Notes on a nanobody against a YegP family protein, one swap at a time

Our target is a YegP family protein from Gemmatimonas sp., and this is the chain we work with: MPGGFDFTIHDNGTFAFSLKSEEGASLLRSETYESKAAAENGIASVQKNSPLDERYELKESSDGRFFFNLKAGNHQVIGTSSLYKTAEDRAVAIELTKACGSAEVVKA

The binder is a nanobody of 123 residues, and it starts out like this: QVKLEESGGGSVQAGGSLRLSCAASGHTSSFPRMGWFRQVPGKEREGVARIVTLIGLTWYADSVRDRFTISQDNAKNTVYLQMNSLKLEDTAIYYCTLVDLRYSFSDENADVWGQGTQVTVSS

Predicted structure:
């Protein structure tokens, strides 16, 4: 399995998802959602948008590390990456996100 | 064309250590997934450990977790497998391989294989 989505139900009844690599590392983390259906729509949005280069917003943290946001067509952020030490590492993580992000959901 | 050269195999007593190396040529600026499978004659090849090069994401089979460590030296286009606390069941031919980042790490997706290096663990 090249990777997939993990679905999280928080103790307070809210929902989130993450996209993970085949190695189990978090590539994208979602915002918190108030319903399961909203989180599922977020997953579908990642599946639709992750193949598209123009949906990736490249960013730097205040401490000089590198990350990216994946955005929908309406410019809403649908997932935020981990922090990477170099822009090159971020580029590899984007390619992993493209490879993993269109996969069918296989975990609950 | 990418080529893989393995080294570091040999014989060792149980509880001992070995370090395998796999050098890739033909890729000068980046590596895909690289790692090892192993095969006992007459049995299916099994994944041992792998790394997504550059970002350093690792995976280990449960049977070797906490005993084996995969690492990389990107300047030399080389990955290493440090094998500690070796057991009799670790005896196998170890094959280095690499798989394009776009595909899962499996023997069906491997584009390039090393020739294999024998690891023999004795009591």
């Amino acid at each position: 399995m090249p990777g997939g989505f993990d679905f999280t139900i928080h103790d307070n009844g809210t929902f989130a998802f993450s996209l993970k690599s085949e190695e189990g590392a978090s590539l994208l983390r979602s915002e918190t959602y108030e319903s399961k259906a909203a989180a599922e729509n977020g997953i579908a949005s990642v599946q639709k948008n992750s193949p598209l280069d123009e949906r990736y917003e490249l960013k730097e943290s205040s401490d000089g590390r590198f990350f990216f946001n994946l955005k929908a067509g309406n410019h809403q952020v649908i997932g935020t990456s981990s922090l990477y030490k170099t822009a090159e590492d971020r580029a590899v993580a984007i390619e992993l996100t493209k490879a993993c992000g269109s996969a069918e959901v296989v975990k609950a | 064309q990418v080529k893989l050269e393995e080294s570091g195999g040999g014989s060792v007593q149980a509880g001992g250590s070995l370090r395998l190396s796999c050098a890739a040529s033909g890729h000068t600026s980046s590596f895909p997934r690289m790692g090892w499978f192993r095969q006992v004659p007459g049995k299916e090849r099994e994944g041992v450990a792998r790394i997504v090069t550059l970002i350093g994401l690792t995976w280990y089979a449960d049977s070797v977790r906490d005993r084996f460590t995969i690492s990389q030296d990107n300047a030399k286009n080389t990955v290493y497998l440090q094998m500690n606390s070796l057991k009799l069941e670790d005896t196998a031919i170890y094959y280095c391989t690499l798989v394009d980042l776009r595909y899962s790490f499996s023997d069906e997706n491997a584009d390039v294989w090393g020739q294999g290096t024998q690891v023999t663990v004795s009591s």

Residues are numbered straight along each chain as shown, so the nanobody numbers follow no antibody scheme. Every structure and every outcome I describe is computed; nothing here has been measured at the bench.

Let me show you the site. Much of it is one target helix, with Glu88, Asp89, Ala91, Val92, Ala93, Glu95, Leu96 and Ala99. Beside it are loop residues Glu22, Glu23, Ala25 and Tyr84. So the surface mixes acidic side chains with small greasy ones, and all three CDR loops of the binder meet it. We try each swap on the best design so far, which I call the template.

We begin in CDR3. Shown here is the binder carrying Leu101Glu, which is predicted to bind the target far worse than the template. In the template, Leu101 rests against Leu96 of the target. With glutamate there, the model can't place the binder with any certainty, so there are no new contacts to read. A likely reason is that a charged side chain is a poor partner for a greasy leucine. The template stays as it is.

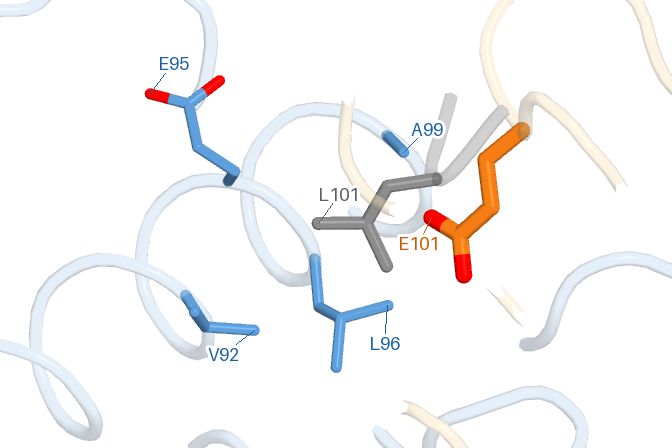
Leu101Glu laid onto the earlier pose, with the old side chain in gray, the new one in orange, and target residues Val92, Glu95, Leu96 and Ala99 in blue. In every panel, a dashed line is a polar contact in that particular model; the text goes by what most predictions agree on, which may be fewer bonds.

Now CDR2, and the swap Ile55Glu. It is expected to weaken binding by a large margin. Ile55 sits against Tyr84, Asp89 and Val92 of the target, and once it becomes glutamate the modelled complex loses its definition. The new negative charge probably suits neither the greasy contact with Val92 nor the neighboring acid, Asp89. We keep the template.

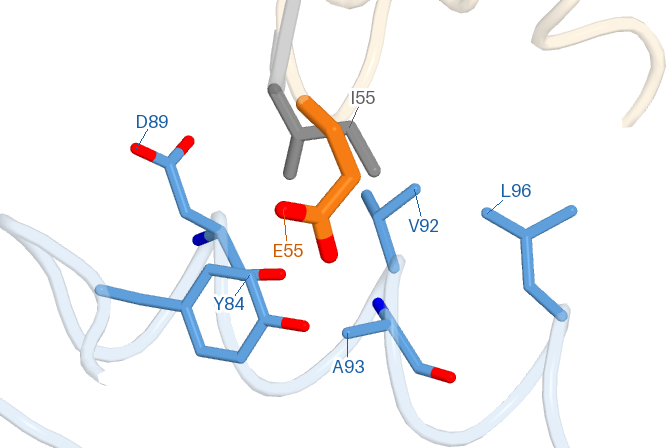
Ile55Glu laid onto the earlier pose, with target residues Tyr84, Asp89, Val92, Ala93 and Leu96.

The same position gets a gentler change, Ile55Val. In its presence, predicted binding to the target appears greatly diminished. The old contacts are those we just saw: Tyr84, Asp89 and Val92. Valine is still greasy, only smaller, yet again no dependable arrangement comes out of the model. The inference is that this spot needs the full size of isoleucine as well as its lack of charge. The template is unchanged.

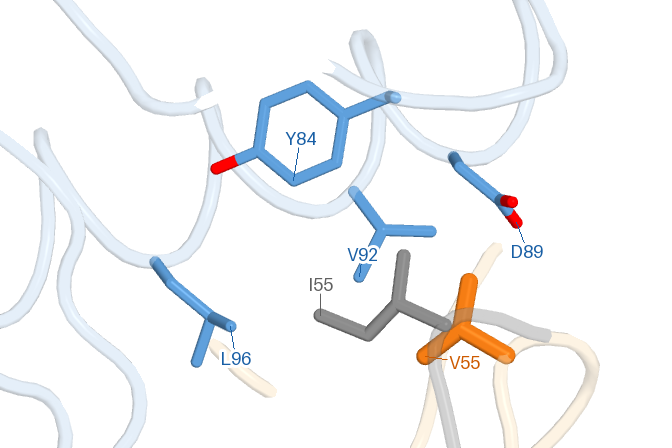
Ile55Val in close-up, with target residues Tyr84, Asp89, Val92 and Leu96.

Back to CDR3. Shown here is the binder with Phe105Ala, a candidate predicted to do far worse than the template at binding the target. In the template, the backbone of residue 105 hydrogen-bonds to the target's Glu22. Alanine has a backbone too, but the model is no longer sure how the two proteins meet. Perhaps the bulky ring helps hold the loop in place, though the contacts themselves don't show that. This swap is dropped.

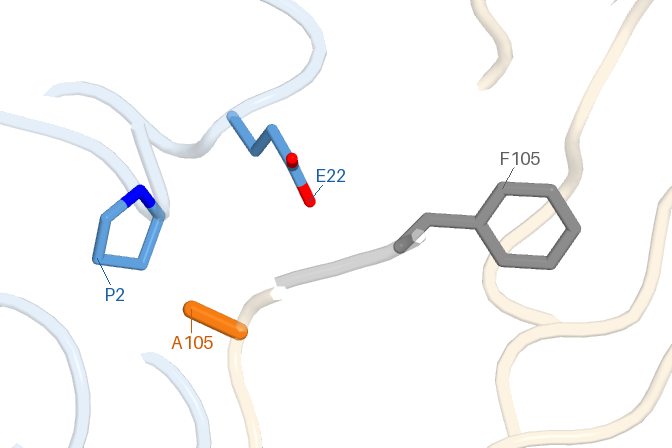
Phe105Ala laid onto the earlier pose, with target residues Pro2 and Glu22.

What if we keep some bulk there? Phe105Leu is expected to weaken binding, and strongly. The contact at stake is again the backbone hydrogen bond to Glu22, and again the predicted complex is too uncertain to read. Leucine is large and greasy but not aromatic, so the ring itself may matter here. The template stands.

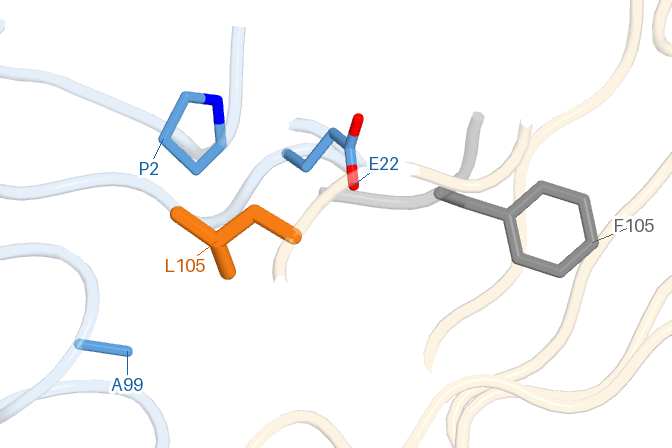
Phe105Leu laid onto the earlier pose, with target residues Pro2, Glu22 and Ala99.

Next is a CDR2 residue at the fringe of the interface, with the swap Thr58Ile. With it in place, predicted binding appears much reduced. Thr58 only grazes the target's Glu23, and after the swap the model offers no arrangement it trusts. Isoleucine gives up threonine's polar hydroxyl next to a charged residue, which may hurt, but so slight a contact hardly accounts for so large a drop. We go on with the same template.

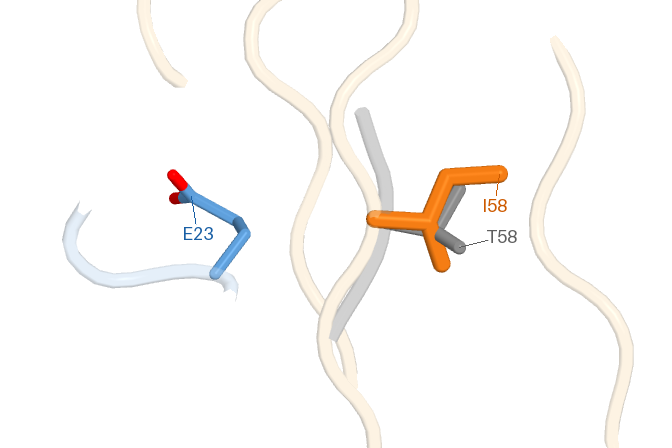
Thr58Ile laid onto the earlier pose, with target residue Glu23.

We return to position 101 in CDR3. Shown here is the candidate carrying Leu101Ile, which is predicted to outperform the template in binding the target. Leucine rests on the target's Leu96, and so does isoleucine. Both are greasy and equal in size, differing only in where they branch. Greasy contact is kept, then, but the listed contacts don't tell us why isoleucine comes out ahead. This swap is carried forward, and the template now has Ile101.

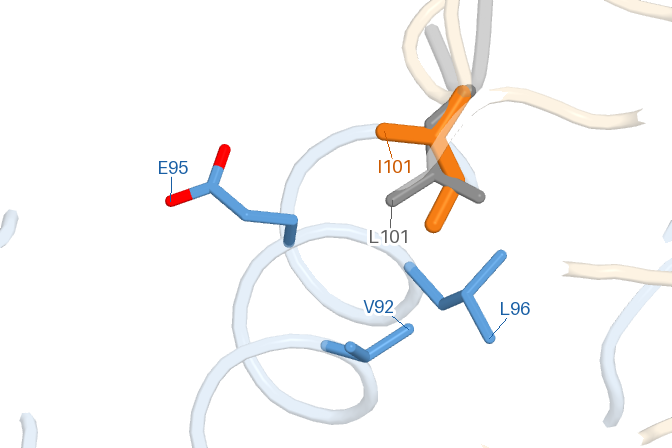
Leu101Ile in close-up, with target residues Val92, Glu95 and Leu96.

Further along CDR3 we try Asp111Arg. It is expected to weaken binding severely. Asp111 has no lasting contact with the target, so there is no lost partner to point to, and the new complex can't be placed reliably. The swap does turn a negative charge into a positive one, which might disturb the binder itself, but the contacts leave the result unexplained. The template keeps Asp111.

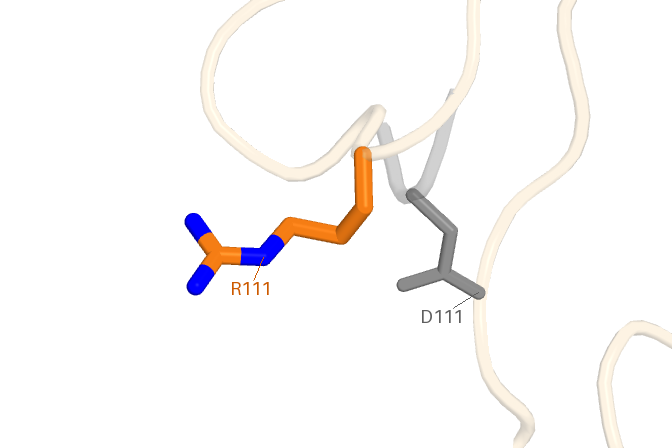
Asp111Arg laid onto the earlier pose, with no target residue close enough to be drawn.

Right beside Ile101 is the site of the next swap, Arg102Ile. In its presence, binding is predicted to be far weaker. Arg102 has only a glancing contact with the target's Ala99, and with isoleucine the model loses its grip on the complex. You might expect a greasy side chain to be welcome near an alanine. The loss of a positive charge may count for more on so acidic a target, but one faint contact can't settle that. Arg102 stays.

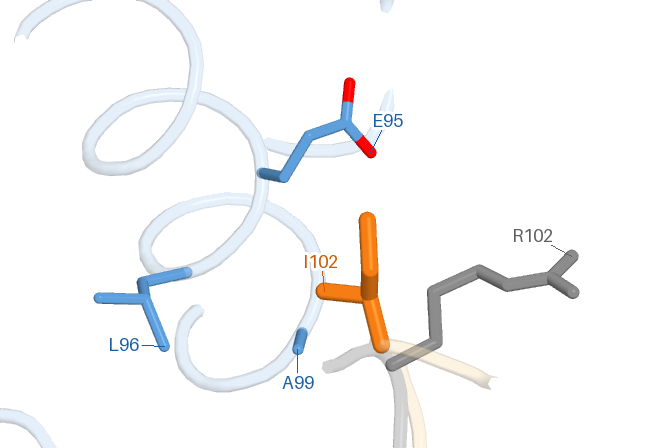
Arg102Ile laid onto the earlier pose, with target residues Glu95, Leu96 and Ala99.

Over to CDR1. Shown here is the template with Phe31Arg, a candidate predicted to fall far short of it in binding the target. Phe31 lies against Ala91, Val92 and Glu95 on the target helix. Arginine gains a salt bridge with Glu88 and still touches Val92, but gives up Ala91 and Glu95. It seems that one new charge pair doesn't make up for the lost aromatic surface. We leave Phe31 in the template.

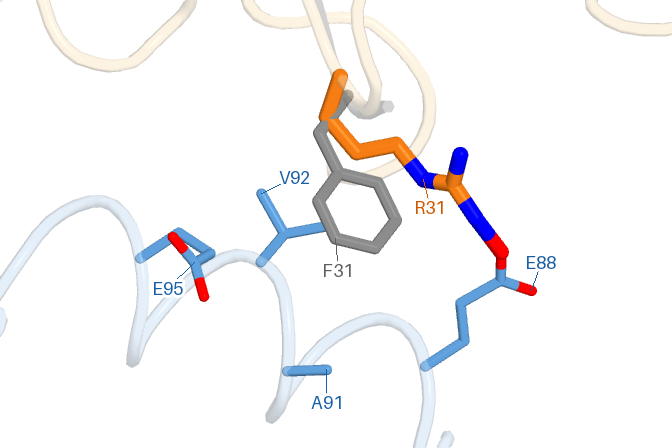
Phe31Arg in close-up, with target residues Glu88, Ala91, Val92 and Glu95.

At the same position we try a small polar residue, Phe31Asn. It is expected to weaken binding, and by a lot. Of the three target residues phenylalanine covers, asparagine keeps only Val92; Ala91 and Glu95 are lost. The plain reading is that asparagine is too small and too polar to replace a big greasy ring. The template is as before.

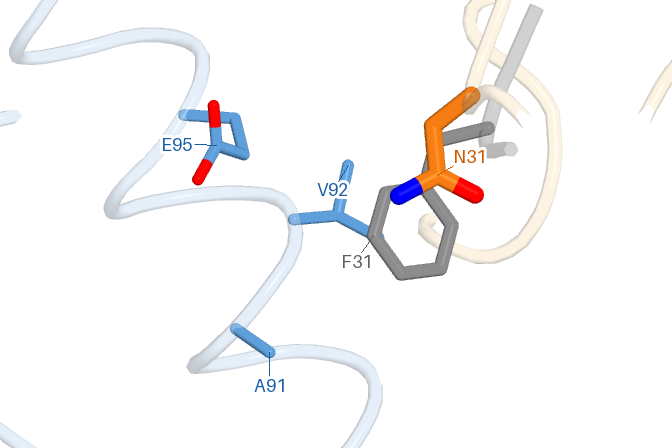
Phe31Asn in close-up, with target residues Ala91, Val92 and Glu95.

Now CDR2 again, and Leu57Asn. With this swap, predicted binding to the target appears diminished, a plain loss rather than a dramatic one. Leu57 touches Glu23 and Ala25 of the target, while asparagine holds on to Ala25 alone. Asparagine is polar, and probably gains less than leucine does from resting against an alanine. The template keeps its leucine.

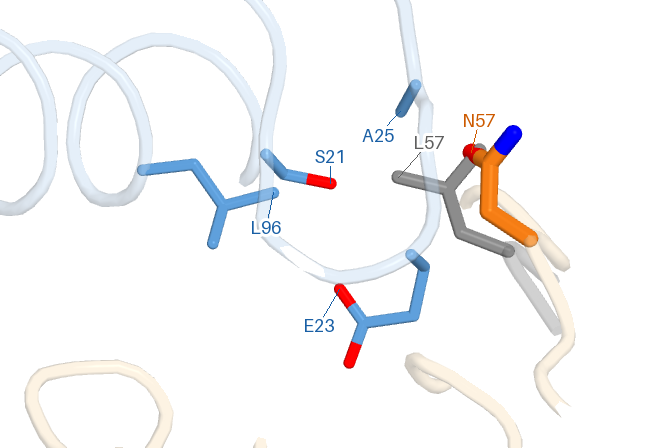
Leu57Asn in close-up, with target residues Ser21, Glu23, Ala25 and Leu96.

Back at position 31, we can keep the ring and add a hydroxyl. Shown here is the candidate with Phe31Tyr, predicted to bind the target far less well than the template. The whole pose shifts, and Tyr31 now sits on Leu96 instead of Ala91, Val92 and Glu95. As the ring is still there, the added hydroxyl is the likely culprit, perhaps because it fits badly in the old spot. Phe31 remains.

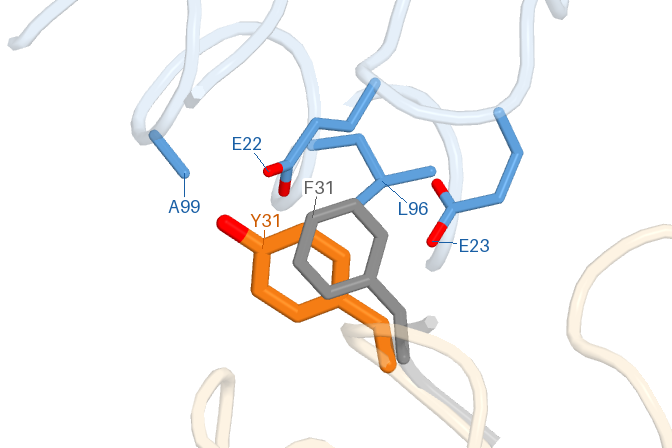
Phe31Tyr in its new pose with the old binder laid over it, and target residues Glu22, Glu23, Leu96 and Ala99.

Next door in CDR1 is Pro32Tyr. This swap is expected to improve binding. Neither the old proline nor the new tyrosine has a steady contact with the target, and elsewhere Arg50 of the binder even stops packing against Glu22. So the contacts don't explain the gain. An effect on the shape of the CDR1 loop is possible, since proline is unusually rigid, but that is a guess. The template takes on Tyr32, alongside Ile101.

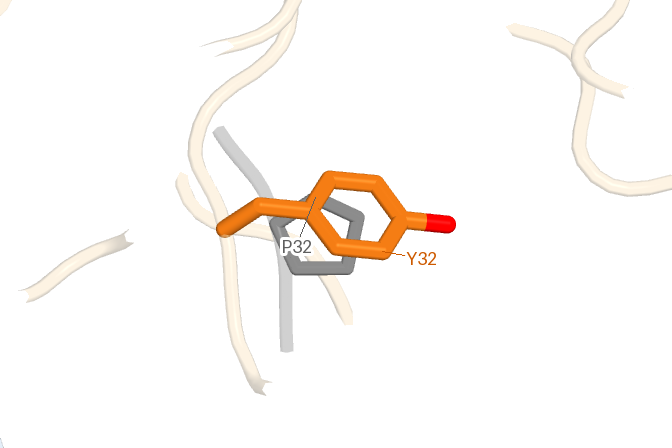
Pro32Tyr in close-up, with no target residue near enough to be drawn.

Still in CDR1, we try Ser30Arg. In its presence, predicted binding to the target appears enhanced. Ser30 makes no steady contact, whereas Arg30 forms a salt bridge with Glu88 on the target helix. Opposite charges attract, and this one is added without giving up any listed contact, which is a reasonable explanation for the gain. Arg30 joins Tyr32 and Ile101 in the template.

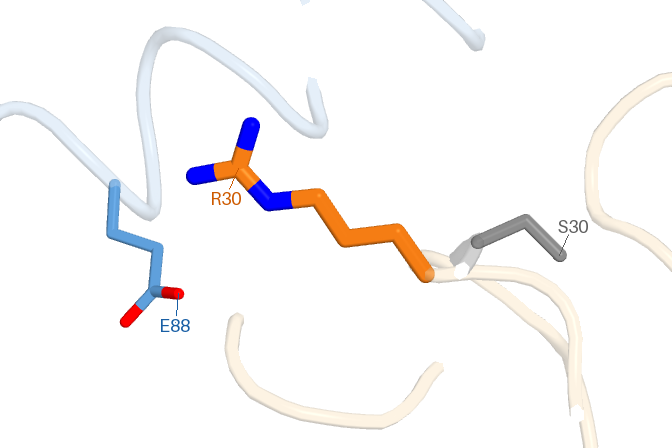
Ser30Arg in close-up, with target residue Glu88.

We put an arginine in CDR2 as well, with Leu57Arg. Shown here is that candidate, which is predicted to bind the target far worse than the template. Arg57 still packs against Glu23 and Ala25, and its side chain adds a hydrogen bond to the backbone of Glu23. Elsewhere, though, the binder's Arg33 no longer packs on Glu22, nor Ile55 on Tyr84. The longer, charged side chain may be upsetting its neighbors. Leu57 is kept.

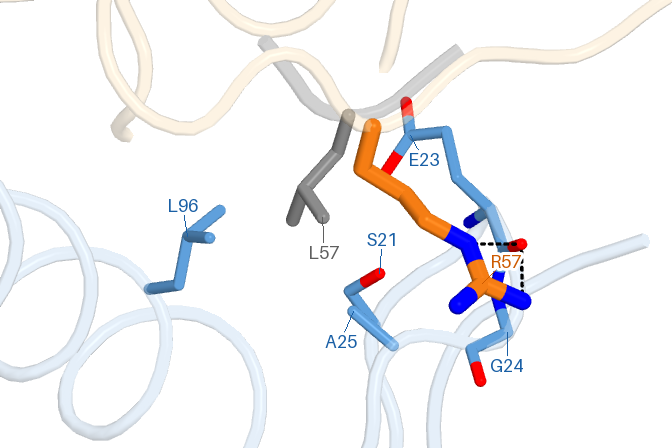
Leu57Arg in close-up, with target residues Ser21, Glu23, Gly24, Ala25 and Leu96.

And in CDR1 we take a charge away, with Arg33Gln. It is expected to weaken binding very markedly. In the present template, Arg33 packs on the target's Glu22 and forms a salt bridge with Glu23. Glutamine is polar but neutral, so it can't form that salt bridge, and the model finds no placement it can stand behind. Losing the positive charge beside two acids is the likely reason. Arg33 stays in the template.

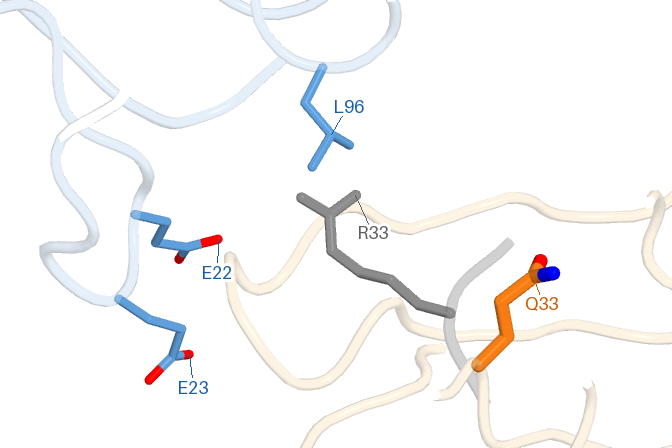
Arg33Gln in close-up, with target residues Glu22, Glu23 and Leu96.

That is the last candidate, so the template as it stands is the best design overall. It carries Ser30Arg, Pro32Tyr and Leu101Ile, and is predicted to bind far better than the starting nanobody: QVKLEESGGGSVQAGGSLRLSCAASGHTSRFYRMGWFRQVPGKEREGVARIVTLIGLTWYADSVRDRFTISQDNAKNTVYLQMNSLKLEDTAIYYCTLVDIRYSFSDENADVWGQGTQVTVSS

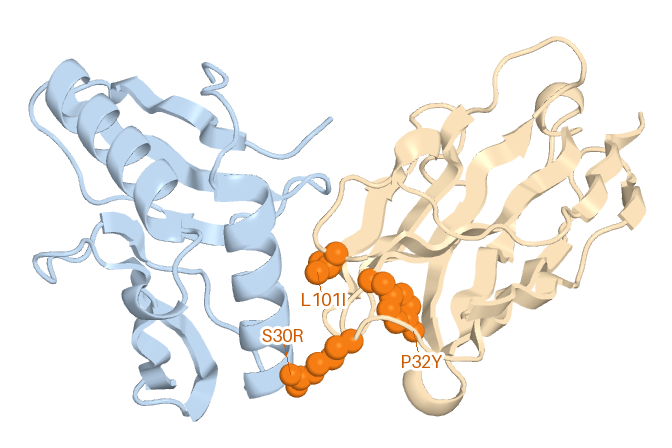
The whole final complex, target in pale blue and binder in pale orange, with the side chains that differ from the start as orange spheres.

So what does this target want from a binder? Toward the acidic loop, the predictions favor positive charge. Arg33 and Arg50 both pair with glutamates there, and replacing Arg33 with neutral glutamine fares badly. On the helix, Arg30 finds Glu88. But charge has to go in the right place: Arg31 reaches Glu88 too, and still loses far too much.

Against the greasy patches, the predictions favor a close match. Position 31 wants phenylalanine, not arginine, asparagine or even tyrosine. Position 55 wants isoleucine, not valine or glutamate. Position 57 prefers leucine to asparagine or arginine, and position 101 wants an uncharged, greasy side chain, with isoleucine ahead of leucine. Position 105 seems to need its phenylalanine, though the only contact we see there comes from the backbone.

Some lessons come without a reason. Tyr32 helps and the swaps tried at Thr58, Arg102 and Asp111 hurt, all with little or no contact to explain it, so those three are best left alone. Val52, Leu54, Trp59 and Ser104 also touch the target in the final model, but no swap tests them. Above all, avoid putting a negative charge at 55 or 101, and don't assume that one new salt bridge or hydrogen bond will pay for a good greasy contact.